Mutating a nanobody against a Corynebacterium dehydrogenase

Our target is the D-isomer specific 2-hydroxyacid dehydrogenase, NAD binding domain protein, from Corynebacterium.

Target sequence: MGGGRKRHTQVAATCPGEAIPPRSQAETTPPDIQTIGIVGVGKLGSALGQVAAAAGFKILATSRPGPMREAIISTVLPTTTVVDYEELASLADVVIFAVPNTEVANFDLSKVRGTIIDATNPWEATGTNSAESVTTADLAKRSPGAHIAKTLNHVSYEELISDYRTPEEIAEGAPRRAIAVMSTDPAALEAARATVEAFGFEPVPVDVSVGKRFRPDGDLFGACLSADQMRQAVEE

Starting nanobody, numbered sequentially along the chain: QVQLQESGGGLVQAGGSLRLSCAASGNIFWIRTMGWYRQAPGKEREFVAGINILKIRYADSVKGRFTISRDNAKNTVYLQMNSLKPEDTAVYYCAAVLGYSSLWYWGQGTQVTVSS

A model of the two together, with the target as the first chain:
Amino acid sequence: MGGGRKRHTQVAATCPGEAIPPRSQAETTPPDIQTIGIVGVGKLGSALGQVAAAAGFKILATSRPGPMREAIISTVLPTTTVVDYEELASLADVVIFAVPNTEVANFDLSKVRGTIIDATNPWEATGTNSAESVTTADLAKRSPGAHIAKTLNHVSYEELISDYRTPEEIAEGAPRRAIAVMSTDPAALEAARATVEAFGFEPVPVDVSVGKRFRPDGDLFGACLSADQMRQAVEE
Amino acid sequence: QVQLQESGGGLVQAGGSLRLSCAASGNIFWIRTMGWYRQAPGKEREFVAGINILKIRYADSVKGRFTISRDNAKNTVYLQMNSLKPEDTAVYYCAAVLGYSSLWYWGQGTQVTVSS
């Protein structure tokens, strides 16, 4: 219900957005993020893994153990290494949780060396009593010292594939869809911003206080906005 | 740092073919996209072709005539240019974009000249 005020101009296949000026060429140090771990290889996890592979990251993935686990992951993410959670958590620079929200508590977040991205949604608790019980704040309390950000939860797995933009598209002025990034931890915020940008979207840091607006019952959930539209929307 | 080395340019008659190569070296393990741009005298650098694991893209002016491919083991991208026209005359630049930083690296360029 409700979203941005641009729905009369929006087409079904892509989000309208502002043209991005040509980027400058730079010679810099290597990026800090090289390996992304995906916990949960359902539809969202698979889409995130595909976009991450296209962004040039080394991908580690894990899911429930089983005799077909490696074969299934290899079919949907052929450039990905399948490992157990503890190995993934120790090796990855960014760990994206794409499991059902109620399952995140089953993972020991203290094992994660790098930044945690919470991409989960509390679908079962929407509009009743448990929507807040597994928030980013709840996860941070459970694992003091963990670097946690909330992002990538408010765009469907189909739209992650259809709406990402390649570097050449961006250089030619193609608009990028905005994705909100939330964290009270500056290091986690920067890692999440960099990840979203590498995925071909425009990261928009927003205050954690507006997080409910980007959950399934929120007015910005699934909204297809430019970065300027998103910044304006969160202030309203 | 990433270094890009182009090769395969030269002089060719209209209707002919050339194959450009671009090898990446240095700190290369997070190259997300490689591609080709070109710049004719007096014109701005324009996109020709780009490749990553999910997409291959071509400029409209080269579709059907040019084919981009990548050898990930060698971190090398190729541009097969067929049915060349005088309008394809330009300096061809290899480009690579590193992971999350959106940093662009460029080669030195290789001249392609198509005579009529």

Every structure and binding outcome here is a computer prediction, and none has been measured.

Step 1. We begin with F29N+R32V in the nanobody's CDR1. The starting design has no reliable pose, so we cannot say what Phe29 or Arg32 touches. The pair is expected to enhance affinity and becomes our template, the design we build on. Val32 rests against target Ala54 and Ala55, while Asn29 finds no lasting partner. Those alanines plausibly suit a small hydrophobic residue better than arginine, though either mutation could be responsible.

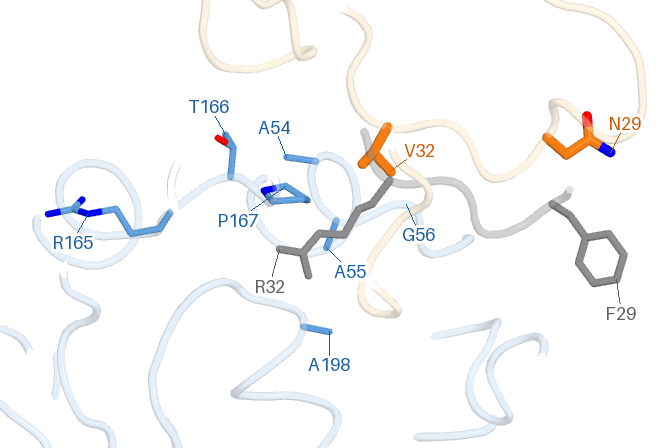
F29N+R32V near target Ala54 and Ala55, with old side chains gray, new ones orange and target residues blue. In every panel, a dashed line is a polar contact in that particular model; the text counts only contacts that most of the models share.

Step 2. S102Q+W104Y takes us to CDR3, where Ser102 has no consistent contact and Trp104 lies against target Glu168 and Ala171. The result is a predicted loss, so we keep the template. The variant cannot be placed reliably. Perhaps the smaller ring covers less surface, but we cannot separate that from the glutamine's effect.

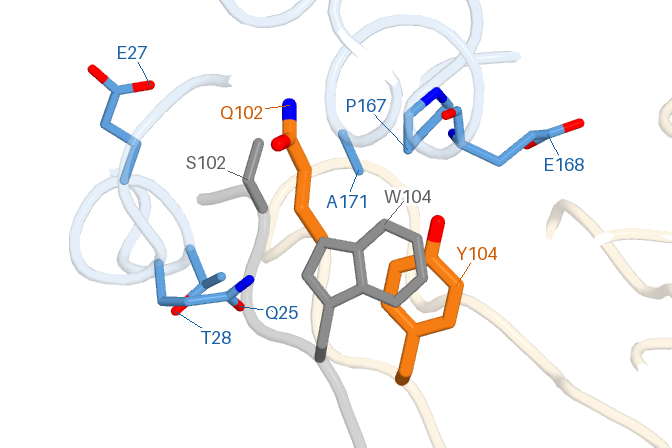
S102Q+W104Y with target Pro167, Glu168 and Ala171.

Step 3. Next comes K55V+Y100L. Binder Lys55 forms a salt bridge with target Glu169 and a hydrogen bond to the Tyr164 backbone, although it lies near the like-charged Arg165. Binder Tyr100 touches target Pro31, Ile33, Phe57 and Ala198, and hydrogen-bonds to the Asp32 backbone. We get a large predicted loss and no dependable pose. Neither new side chain can make those polar bonds, which may be why.

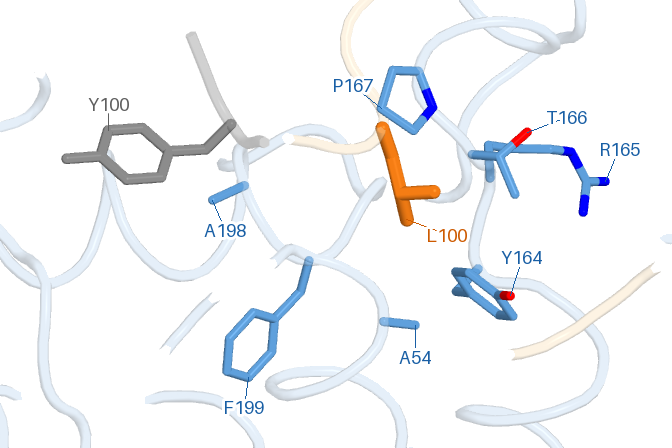
Y100L overlaid on the template's pose, with target Ala198 and Phe199.

Step 4. S102R+W104Y revisits the unengaged Ser102, along with Trp104 beside target Glu168 and Ala171. This combination is expected to reduce affinity sharply, and it leaves no trustworthy contacts to inspect. Only position 102 differs from step 2, so arginine seems less tolerated there than glutamine.

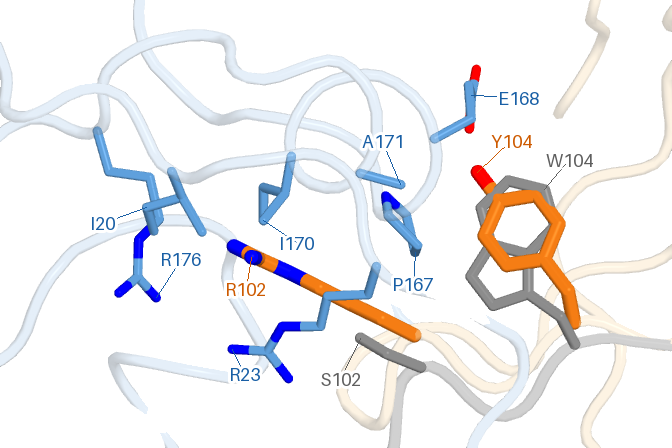
S102R+W104Y overlaid on the template's pose, with target Arg23, Glu168, Ala171 and Arg176.

Step 5. Consider N52V+Y105W. In CDR2, Asn52 hydrogen-bonds to target Tyr164 and the Ala54 backbone and touches Thr166; Tyr105 in CDR3 has no regular partner. Predicted affinity falls steeply, and the binding mode becomes uncertain. Valine's side chain cannot hydrogen-bond, making it the likelier cause, although the bulkier tryptophan may contribute.

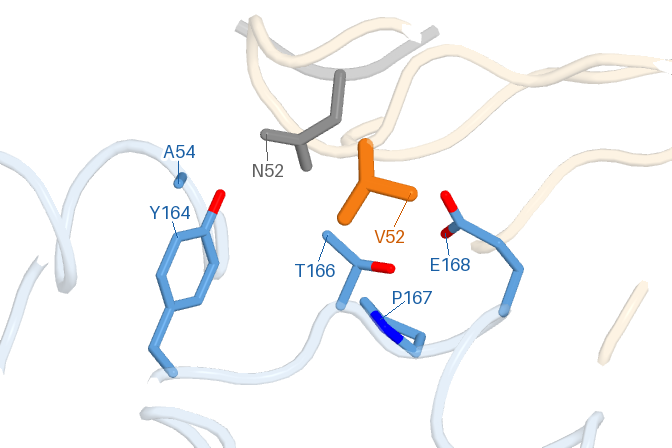
N52V overlaid on the template's pose, with target Ala54, Tyr164 and Thr166.

Step 6. L54Q+R57H changes two CDR2 residues. Leu54 nestles among target Gln50, Val51, Ala54 and Tyr164, while binder Arg57 forms salt bridges with target Glu168 and Glu172. The predicted loss is large, and no convincing pose emerges. Glutamine brings a polar amide to a largely hydrophobic patch, and histidine is mostly uncharged, so both could be costly.

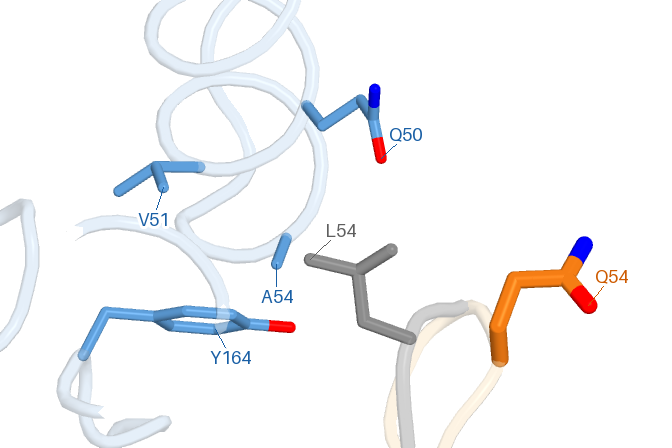
L54Q with target Gln50, Val51, Ala54 and Tyr164.

Step 7. Y100R+W104Y replaces the tyrosine lying against target Pro31, Ile33, Phe57 and Ala198, and the tryptophan against Glu168 and Ala171. This brings a predicted gain and a new template. Arg100 contacts target Gln34, Gly56 and Phe57, and binder Tyr104 hydrogen-bonds to target Glu168. The nanobody also moves: its Leu54 reaches target Ile161, while its Arg57 loses the bridge to Glu168. Tyr104 is evidently tolerated in this setting, but the benefit could come from either mutation and the accompanying shift.

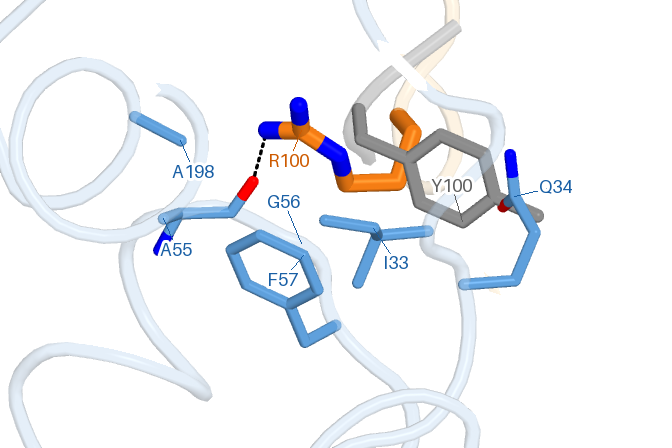
Y100R near target Gln34, Gly56 and Phe57, with the previous binder overlaid on the new pose.

Step 8. Now take N52D+R100T. Binder Asn52 only grazes target Ala54, Tyr164 and Thr166 in this template, and binder Arg100 leans on target Gln34, Gly56 and Phe57. The mutations are expected to reduce affinity greatly, with no credible pose remaining. Aspartate may be unwelcome near the target's glutamates, and threonine may be too short to replace arginine's packing.

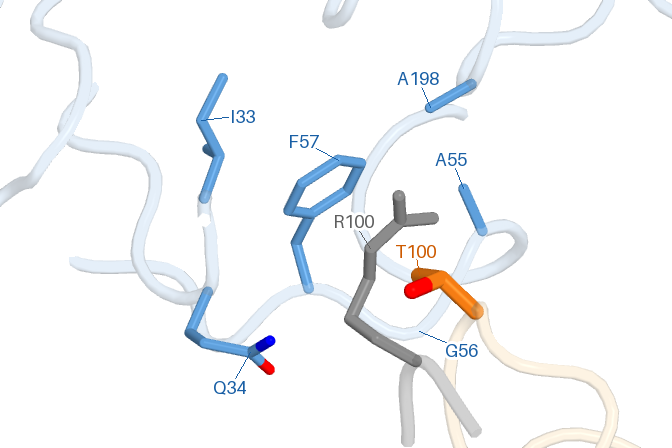
R100T overlaid on the template's pose, with target Gln34, Gly56 and Phe57.

Step 9. L54F+R57G alters the leucine surrounded by target Gln50, Val51, Ala54, Ile161 and Tyr164, and the arginine that touches Glu169 and pairs with Glu172. A heavy predicted loss follows, and the nanobody's placement is unclear. Phenylalanine may be too bulky for the patch, while glycine gives up the charge and could loosen the backbone.

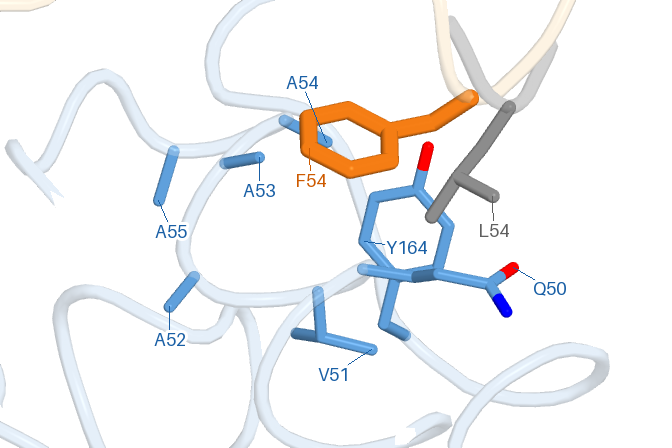
L54F overlaid on the template's pose, with target Gln50, Val51, Ala54 and Tyr164.

Step 10. I31G+L54I changes that same leucine together with Ile31, a CDR1 residue without a stable contact. The pair is expected to enhance affinity, and we carry it forward. Ile54 keeps the leucine's partners except target Ala54, and binder Gly31 brushes target Ala53, Ala54 and Thr79. As the pose adjusts, binder Thr33 gains hydrogen bonds to the target's Ala54 backbone, and binder Asn29 to its Phe57 backbone. The trimmed and reshaped side chains may together let CDR1 settle against the target's main chain.

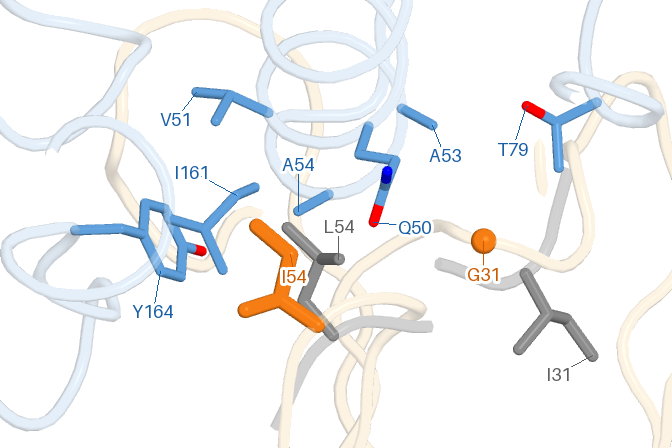
I31G+L54I with target Val51, Ala54, Thr79, Ile161 and Tyr164.

Step 11. In N29H+I53L, we replace the asparagine bonded to the target's Phe57 backbone and a CDR2 isoleucine touching target Gln50. Predicted affinity is essentially unchanged, so the template stays. His29 preserves the hydrogen bond and adds packing with target Ala53 and Thr79, and binder Leu53 still meets Gln50. Binder Arg100 loses a hydrogen bond to the target's Pro31 backbone, possibly offsetting the extra packing.

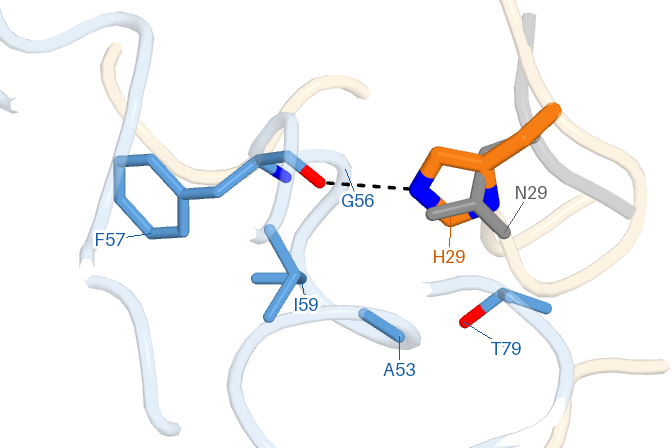
N29H with target Ala53, Phe57 and Thr79.

Step 12. G50R+L98N involves two light contacts: CDR2's Gly50 with target Glu168, and CDR3's Leu98 with target Ala55 and Gly56. Here we see a large predicted loss. Arg50 presses against Glu168, binder Asn98 disengages, and the pose moves. Binder Thr33 loses its bonds to target Ala54 and its contact with Pro167. The likely lesson is that bringing a positive charge to a glutamate does not repay disrupted backbone pairing.

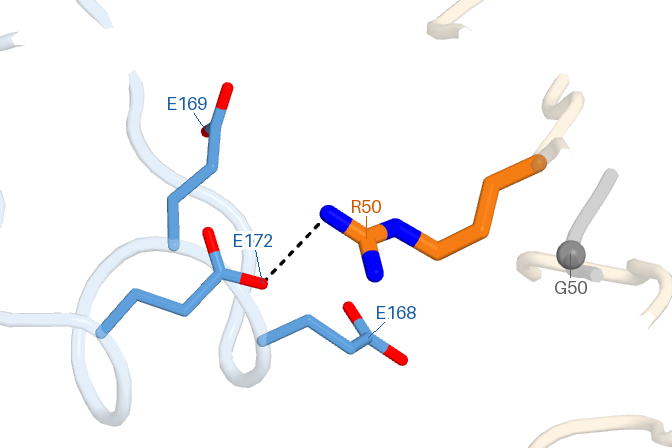
G50R with target Glu168, Glu169 and Glu172.

Step 13. With R57I+L98V, we mutate an arginine now bridging target Glu168, Glu169 and Glu172, and the leucine skimming Ala55 and Gly56. This is expected to reduce affinity, and we set it aside. Ile57 still touches Glu169, and binder Val98 grazes Ala55. Binder Tyr37 gains a hydrogen bond to target Glu168, while binder Thr33 leaves target Pro167. The missing salt bridges are the most plausible cause.

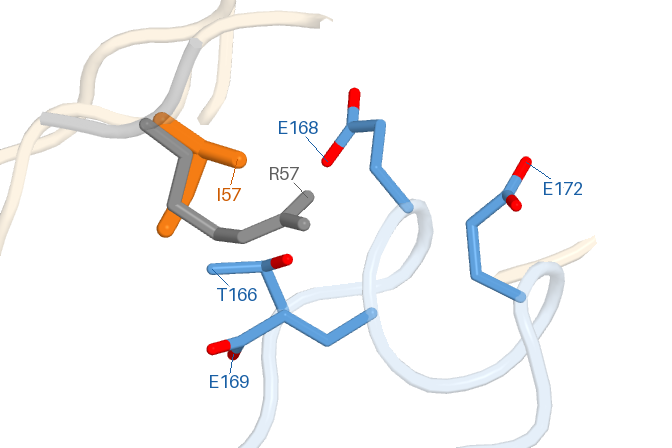
R57I with target Glu168, Glu169 and Glu172.

Step 14. G31T+S101D changes residues in faint contact, Gly31 with target Ala53, Ala54 and Thr79, and Ser101 with target Glu197 and Ala198. The prediction is about level, and we retain the template. Thr31 packs against target Ala53 and Thr79 and bonds to the Ala53 backbone; binder Asp101 has no firm partner. Binder Arg100 trades its bond to target Pro31 for bonds to Ala55 and Gly56, and binder Asn29 loses its bond to target Phe57. These exchanges seem to cancel.

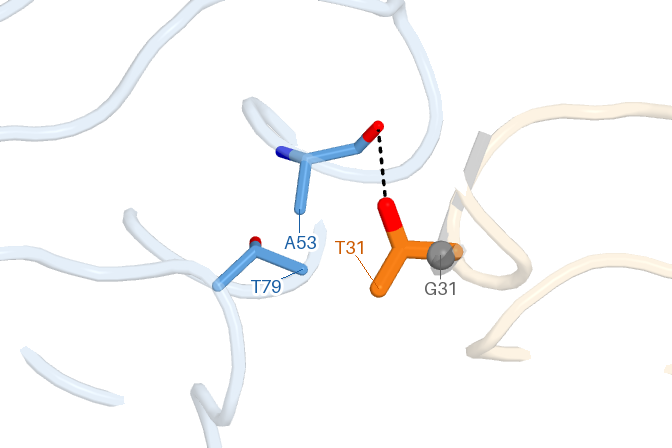
G31T with target Ala53 and Thr79.

Step 15. G99A+R100Y alters neighbours in CDR3. Gly99 pairs backbone to backbone with target Ala55, while binder Arg100 lies along target Pro30, Pro31 and Ile33, bonding to the Pro31 backbone. The outcome is a predicted gain, and we adopt both mutations. Ala99 keeps the backbone bond and adds packing against Ala55, and the restored Tyr100 meets target Gln34, Gly56 and Phe57. The methyl group may steady the loop while the ring supplies a broad surface, but neither is tested alone.

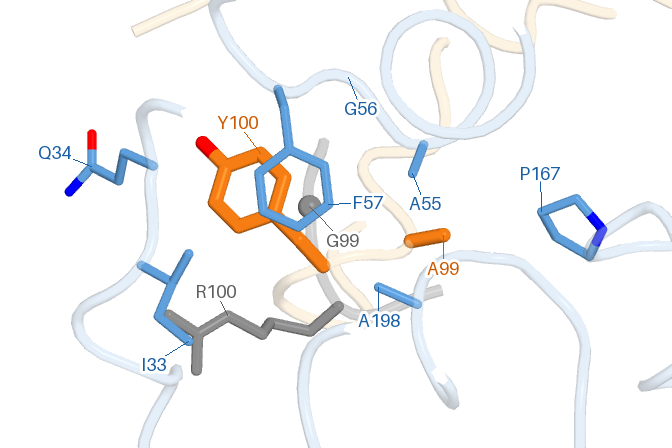
G99A+R100Y with target Gln34, Ala55, Gly56 and Phe57.

The best design is the one from step 15, carrying F29N+I31G+R32V+L54I+G99A+W104Y. It shows a large predicted gain over the start, with a confidently modelled interface.

Final sequence: QVQLQESGGGLVQAGGSLRLSCAASGNINWGVTMGWYRQAPGKEREFVAGINIIKIRYADSVKGRFTISRDNAKNTVYLQMNSLKPEDTAVYYCAAVLAYSSLYYWGQGTQVTVSS

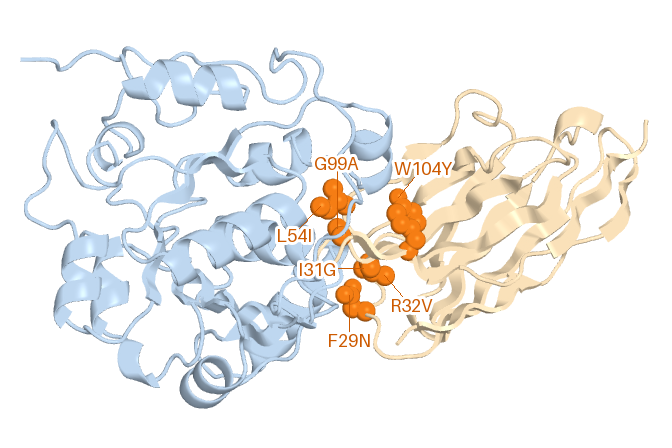
The final complex, with the target pale blue, the nanobody pale orange and side chains that differ from the start as orange spheres.

So what does this target want? The predictions favor close pairing with its backbone: binder Thr33 with target Ala54, binder Ala99 with target Ala55, and binder Asn29 with target Ala53 and Phe57. Compact residues at binder positions 31, 32 and 99 appear to allow that approach. Nearby, binder Trp30 covers target Pro78 and Thr79, and binder position 100 seems to suit a long side chain with a polar end, either tyrosine or arginine.

In CDR2, the predictions favor an aliphatic residue at 54 against target Val51, Ile161 and Tyr164, and a neutral hydrogen-bonding residue at 52. They also favor positive charges at binder positions 55 and 57, facing target Glu169 and, for 57, Glu172.

They disfavor removing those charges, or giving the binder glutamine or phenylalanine at 54, valine or aspartate at 52, or arginine at 50 or 102. Because the mutations come in pairs, these preferences for individual positions remain inferences.